The target is a phage protein with this sequence: MNQLLPQEVVDQIMREEQHFAAAPQAFFEVWKRGVEIAGPQWFGDGTREGLNQAKSKWDLRPDMLRANDALGVLSSGERMFLSAMFSFYNAREGGAMLKRCHFQGLSDFDGLDLQRRQVIADLLLNYSGW

The starting design is a 94-residue minibinder: DLEELMKKIDRAIEIFEELAEEDFDDENSSEFAIFLKKNARRYLKRLRKIKKELEDLKDGEDEQELENAMKRARNILRRAARILIIVELFKASQ

Predicted starting complex, target first:
């Protein structure tokens, strides 16, 4: 027992599985925070009421058609954050949106404030497929 | 691609059904043995759920939702495979 599965390894395995069991709900809570920051108009039915009543991430799906129109009117930080969020829903289209923001890698998030950085990091930690 | 994924899910379900019924612990089993049994059952439930989701989506028109469900399925299989390895190591140590 101890030689094959030291207690430190056992403890690590248990902590990791607890994280992954909770990750879907944690992702949804972080997603809601992201929608609050980016604006409800890009997600779900596009309304504040829709955000407040959302019961799962599927109630707050990115509206890809509306977002395409928005990239020309948003600030660079707003565009990059919105595009990063969308990439968790549709990697191909979100990646294309990021490329239009001149995003080449994770270090390009250096222009985002702490709040937006925290959302992106927490989405990544809790993502296991949309 | 989807057909191959569904075959892997079916095989994993078969394996985890056997694990969920195995008695590799008793009343005095370690906390870890209890943890492993609990998680084998959890992954069986998740595998069954994602299989049904994929079956419901495969003939539909929502390609994005199917692609998303396939991503979730691959993640579930990866983690299930890890748990299987750990269970085999635990059993070998008994």
């Amino acid at each position: 027992m101890n030689q094959l599965l030291p207690q430190e390894v056992v403890d690590q395995i248990m902590r990791e599985e607890q994280h992954f069991a909770a990750a879907p709900q944690a992702f949804f809570e972080v997603w809601k925070r992201g929608v609050e920051i980016a604006g409800p108009q890009w997600f779900g039915d596009g309304t504040r009421e829709g955000l407040n009543q959302a019961k799962s991430k599927w109630d707050l799906r990115p509206d890809m058609l509306r977002a395409n129109d928005a990239l020309g009117v948003l600030s660079s930080g707003e565009r990059m954050f919105l595009s990063a969020m969308f990439s968790f829903y549709n990697a191909r289209e979100g990646g294309a949106m990021l490329k239009r923001c001149h995003f080449q890698g994770l270090s390009d998030f250096d222009g985002l404030d702490l709040q937006r950085r925290q959302v992106i990091a927490d989405l990544l930690l809790n993502y296991s497929g949309w | 691609d989807l057909e191959e994924l569904m075959k892997k899910i079916d095989r994993a379900i078969e394996i985890f059904e056997e694990l969920a019924e195995e008695d590799f612990d008793d009343e005095n089993s370690s906390e870890f043995a209890i943890f492993l049994k609990k998680n084998a059952r959890r992954y069986l439930k998740r595998l069954r759920k994602i299989k049904k989701e994929l079956e419901d989506l495969k003939d539909g028109e929502d390609e994005q939702e199917l692609e998303n469900a396939m991503k979730r399925a691959r993640n579930i299989l990866r983690r299930a495979a890890r748990i299987l390895i750990i269970v085999e190591l635990f059993k070998a140590s008994q």

The site has two parts. A target helix presents nonpolar V10, I13 and M14, then acidic E16 and E17, to the binder's second and third helices. The third helix also meets a patch built from the target's W58, R61, Y89 and W130. All structures and binding outcomes here are computed, not measured.

## Variant 1: L57F

Predicted affinity after L57F is reduced. Neither side chain at this helix 2 position holds a target contact. The binder's R42 loses its salt bridge to target E17, though the contacts don't show why.

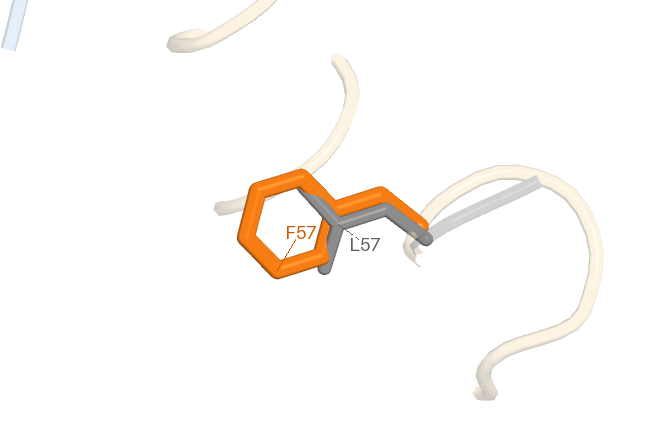
L57F, old side chain in gray and new in orange, with no target residue (blue in other close-ups) near enough to draw. Dashes in these pictures mark polar contacts in a single prediction; only those that persist from model to model count as bonds in the text.

## Variant 2: F32E, N39D, F90V

With F32E, N39D and F90V, affinity is expected to fall sharply. F32 lies against the target's L5, V10, I13 and M14. Glutamate covers less of that surface and, despite a hydrogen bond to target Q7, sits near acidic D11. D39 likewise approaches target E17, while V90 gives up a faint touch on target L5. Charge repulsion and lost packing may both contribute.

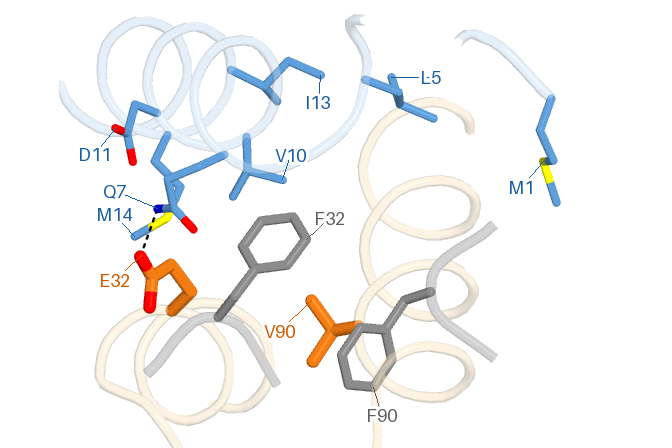
F32E and F90V, with target L5, Q7, V10, D11, I13 and M14.

## Variant 3: Y43I

The predicted outcome of Y43I is a gain in binding. On helix 2, tyrosine hydrogen-bonds to target E17, while isoleucine makes no lasting contact. R42's bridge to E17 goes too, but the binder's R79 and R82 now pair with that glutamate, perhaps a better arrangement. Y43I is carried forward.

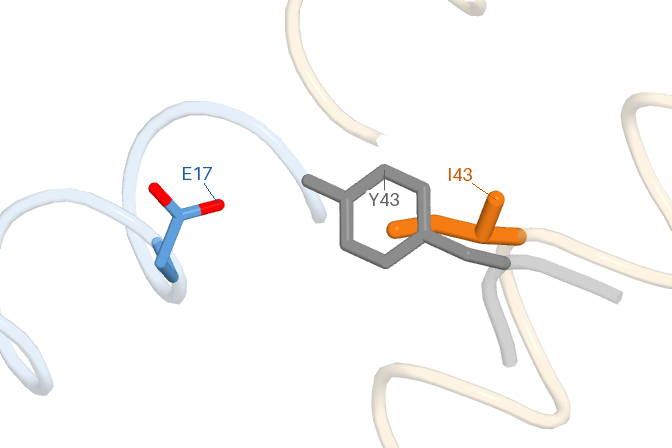
Y43I beside target E17.

## Variant 4: R82K

R82K is predicted to hinder binding severely. From helix 3, arginine bridges the target's E16 and E17, whereas lysine reaches only E16, plausibly because it is shorter and lacks arginine's broad tip. Helix 2 also loses packing against target I13 and M14.

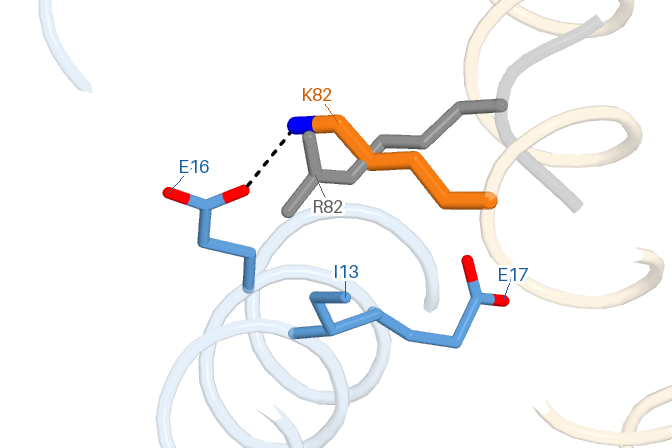
R82K with target I13, E16 and E17.

## Variant 5: I83V

The I83V variant is modelled to bind far less tightly than the best design so far. I83, on helix 3, rests against target E17. Valine is just one carbon smaller, yet the binder can no longer be placed reliably, suggesting that a snug fit matters here.

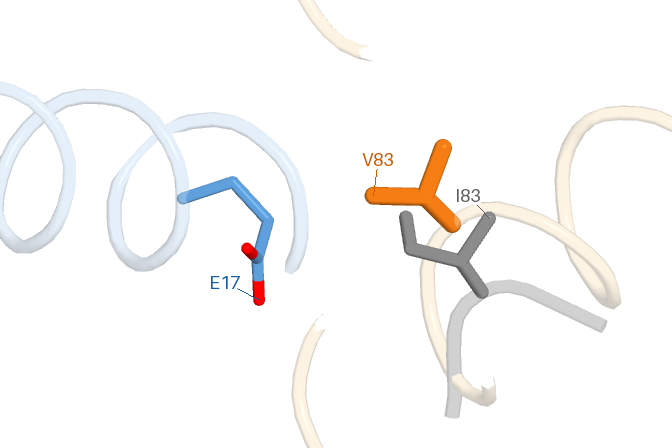
I83V beside target E17.

## Variant 6: F32Y, N75T, I83T

Carrying F32Y, N75T and I83T, the binder is predicted to bind much worse. The swaps put hydroxyls at nonpolar positions 32 and 83 and replace an asparagine that hydrogen-bonds to the backbone of target S128. No dependable complex emerges, so their separate effects are unclear.

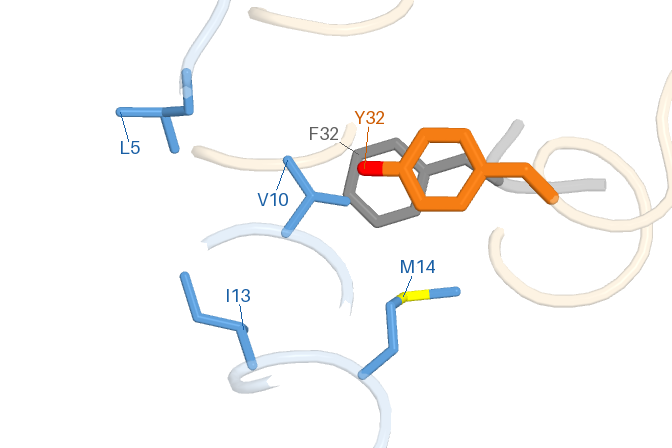
F32Y with target L5, V10, I13 and M14.

## Variant 7: S93R

After S93R, computed affinity is lower. Near the end of helix 3, serine sits against target M1, while arginine only grazes target Q7. The added bulk may disturb the fit, since helix 2 loses some packing and R82 loses its bridge to target E17.

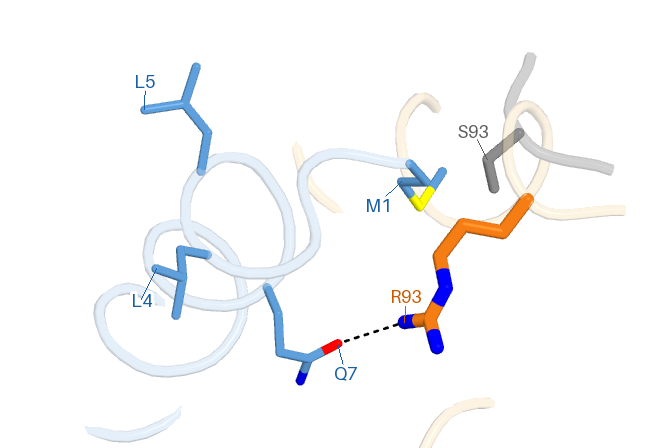
S93R with target M1, L4, L5 and Q7.

## Variant 8: N68V, K71L, Q94D

With N68V, K71L and Q94D, affinity is expected to drop steeply. N68 hydrogen-bonds to the target's Y89 backbone and leans on its W130, and valine does neither. L71 loses lysine's glancing contacts, and position 94 stays off the target. The binder shifts, and a new salt bridge from its E65 to target R92 apparently fails to compensate.

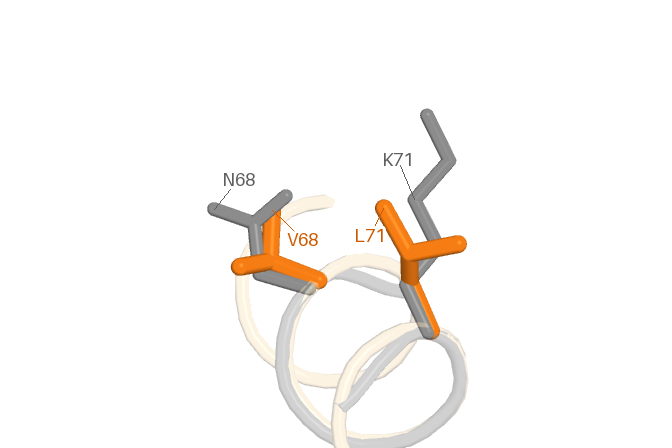
K71L and N68V, with the old binder laid onto the new pose and no target residue near enough to draw.

## Variant 9: R82E

The modelled result of R82E is a large loss of binding. A positive side chain paired with the target's E16 and E17 turns negative. Repulsion is a likely cause, though there is no trustworthy structure to inspect.

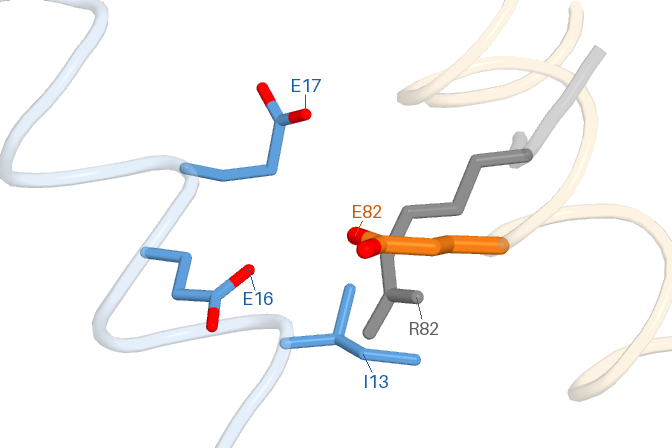
R82E with target I13, E16 and E17.

## Variant 10: F35Y, R79L, Q94V

Together, F35Y, R79L and Q94V greatly hinder predicted binding. F35 normally lies across the target's M14, E17 and Q18, R79 pairs with E17, and Q94 has no stable partner. Leucine cannot form R79's salt bridge, which may help explain why the binder finds no clear position.

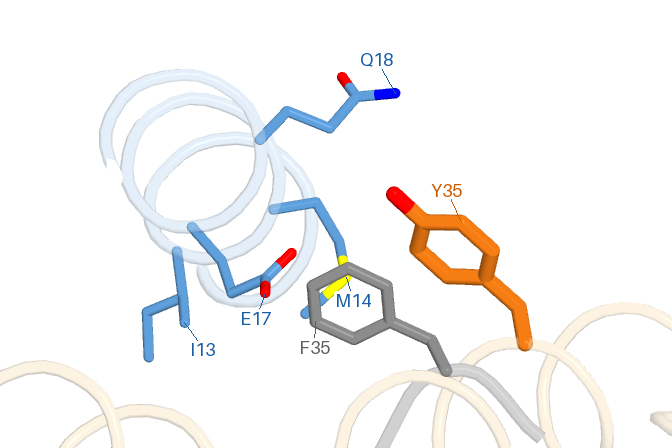
F35Y with target I13, M14, E17 and Q18.

## Variant 11: R79Y

The R79Y variant is predicted to bind far more weakly than the best design so far. This helix 3 arginine offers a charge to target E17 and a packing surface to target F20. Tyrosine could supply only the surface, and no convincing complex forms, suggesting the charge matters.

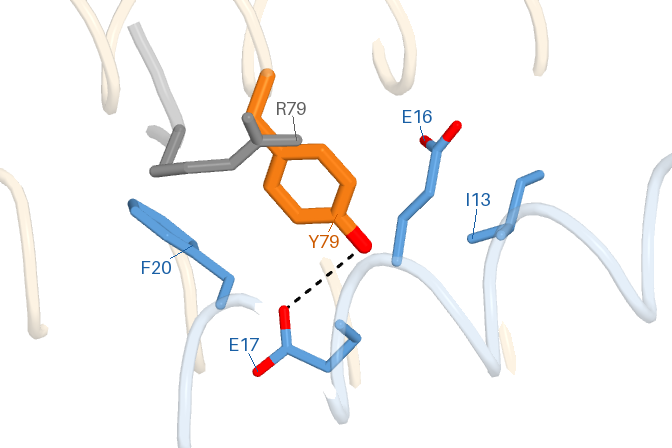
R79Y with target I13, E16, E17 and F20.

## Variant 12: F32M, R42Y, S93A

Carrying F32M, R42Y and S93A, the binder is expected to bind much worse. Of the target patch that F32 covers, methionine keeps only V10. Y42 merely brushes target A21, where arginine packed, and A93 trades target M1 for L5. Contacts from the binder's E65 and R72 also slip, so the damage seems widespread.

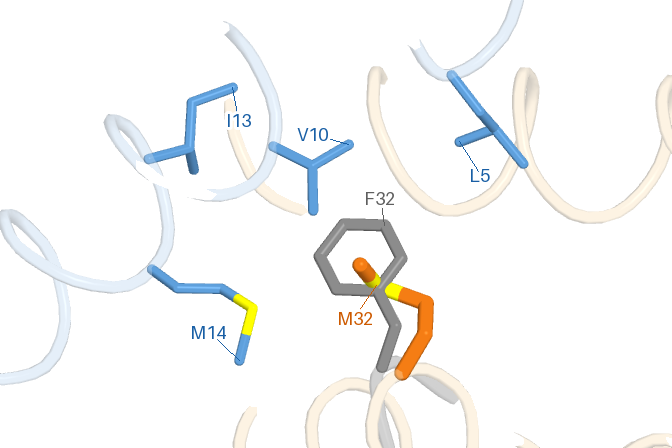
F32M with target L5, V10, I13 and M14.

## Variant 13: R72I, R79I, L89I

Predicted affinity after R72I, R79I and L89I is greatly reduced. R72 lies against the target's W58, G129 and W130 and hydrogen-bonds to the W130 backbone. R79 bridges to target E17, and L89 touches target L5. The binder's placement becomes uncertain, perhaps because isoleucine lacks arginine's reach and polar tip.

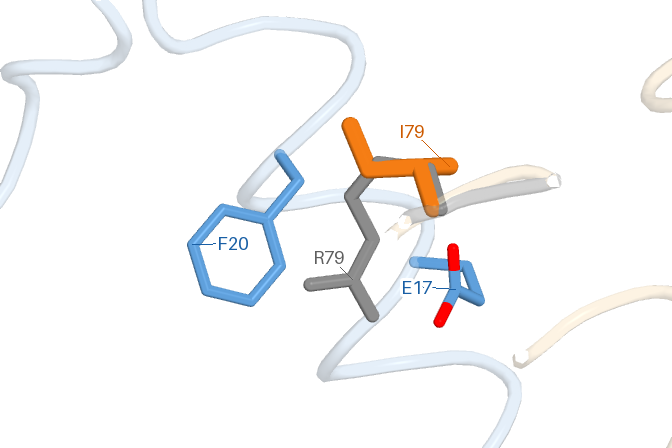
R79I with target E17 and F20, the variant laid onto the earlier design's pose.

## Variant 14: N68A

With N68A, affinity is expected to decrease sharply. Alanine removes the helix 3 amide that bonds to the target's Y89 backbone and offers less surface to its W130. No reliable binding mode remains, so this asparagine may serve as an anchor.

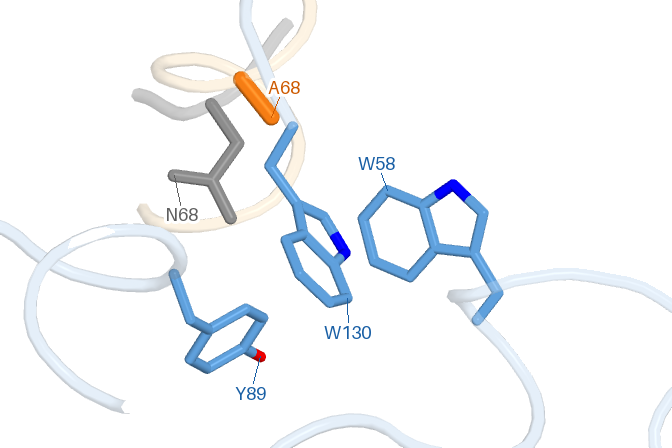
N68A with target W58, Y89 and W130.

## Variant 15: F32L, F35V, Q64Y

The computed outcome of F32L, F35V and Q64Y is a heavy loss of binding. Smaller side chains replace the rings covering target M14, and tyrosine replaces a glutamine that hydrogen-bonds to target Y89 and N90. The resulting complex is too uncertain to show which change matters most.

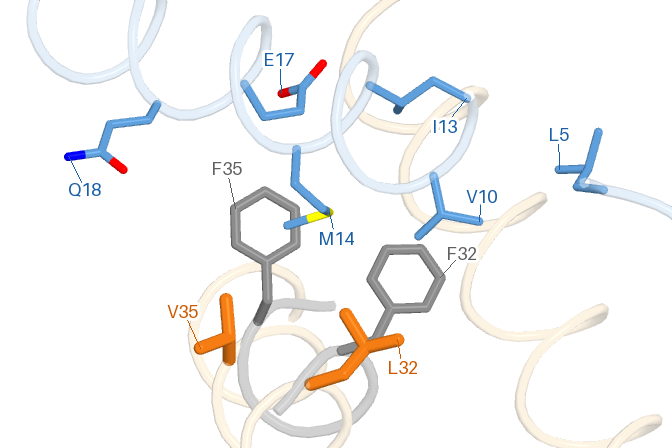
F32L and F35V with target L5, V10, I13, M14, E17 and Q18.

## Variant 16: R46E, L57F, I86L

For this binder, R46E, L57F and I86L are predicted to help binding. On helix 3, L86 keeps isoleucine's contact with target I13 and also reaches V10. Neither E46 nor F57 steadily engages the target. The binder's N39, R82 and L89 gain packing, while E31 and F32 lose some and R82 drops its bridge to target E17.

Better nonpolar fit along helix 3 may explain the gain, but no swap can take sole credit. All three are kept, including L57F, which fared worse alone.

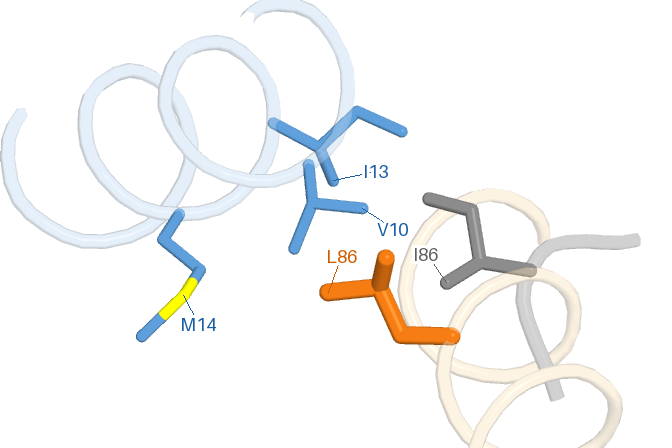
I86L with target V10, I13 and M14.

## Variant 17: F32R, F35S, R79I

The variant with F32R, F35S and R79I is modelled to bind far less tightly than the best design so far. The rings on target M14 give way to polar side chains, and position 79 loses the charge that suits target E17. Either mismatch could explain the lack of a credible complex.

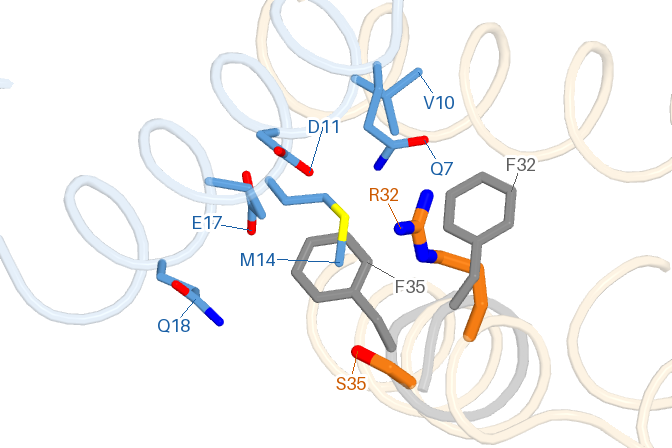
F32R and F35S with target V10, D11, M14, E17 and Q18, the variant laid onto the earlier design's pose.

## Variant 18: K8R, E88A, L89V

Carrying K8R, E88A and L89V, the binder is predicted to bind better. Where L89 meets only target L4, valine nestles among L4, L5 and V10. A88 grazes target L4, and R8 on helix 1 stays out of the interface. R79 gains contact with target A21, although N39 leaves target E17 and R82 loses its bridge to target E16. Valine's fit is a plausible but unisolated cause, and all three swaps are kept.

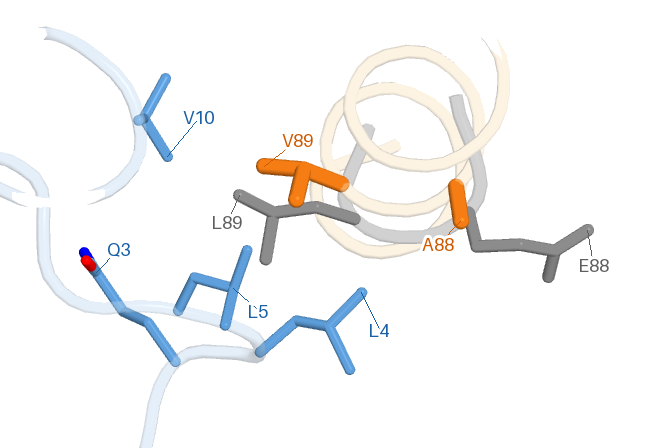
L89V and E88A with target Q3, L4, L5 and V10.

## What this target wants

The best design overall is variant 18, which carries K8R, Y43I, R46E, L57F, I86L, E88A and L89V. It has a confidently modelled interface and is predicted to bind far better than the start.

Its sequence is: DLEELMKRIDRAIEIFEELAEEDFDDENSSEFAIFLKKNARRILKELRKIKKELEDFKDGEDEQELENAMKRARNILRRAARILILVAVFKASQ

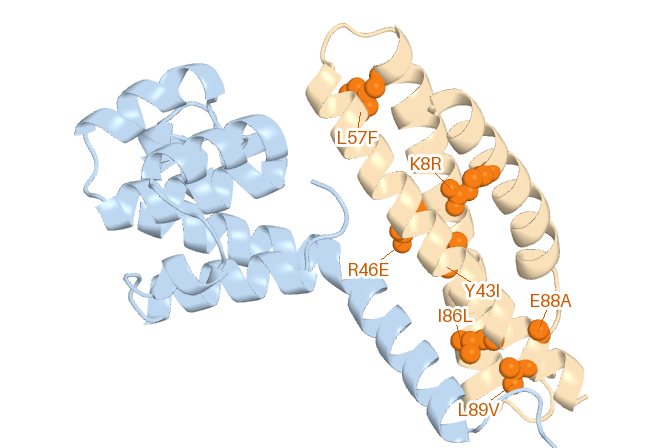
The final complex, with the target pale blue, the binder pale orange and side chains that differ from the start as orange spheres.

The predictions favor nonpolar cover for the target's L4, L5, V10, I13 and M14. The binder supplies it with phenylalanines at 32 and 35, leucine at 86 and valine at 89, although these positions were only varied alongside others.

Around the target's E16 and E17, they favor binder arginines at 79 and 82 and isoleucine at 83. R82 ends up packing without a salt bridge, so its shape may count as well as its charge. The hydrogen bond from binder Y43 is dispensable.

At the target's aromatic patch, they favor keeping the binder's polar Q64, E65, N68 and R72, which hydrogen-bond to backbone and side chains. The evidence is most direct for N68.

They argue against acids facing the target's D11, E16 or E17, against replacing the interface phenylalanines, and against assuming a similar side chain is safe: even R82K and I83V bring large predicted losses.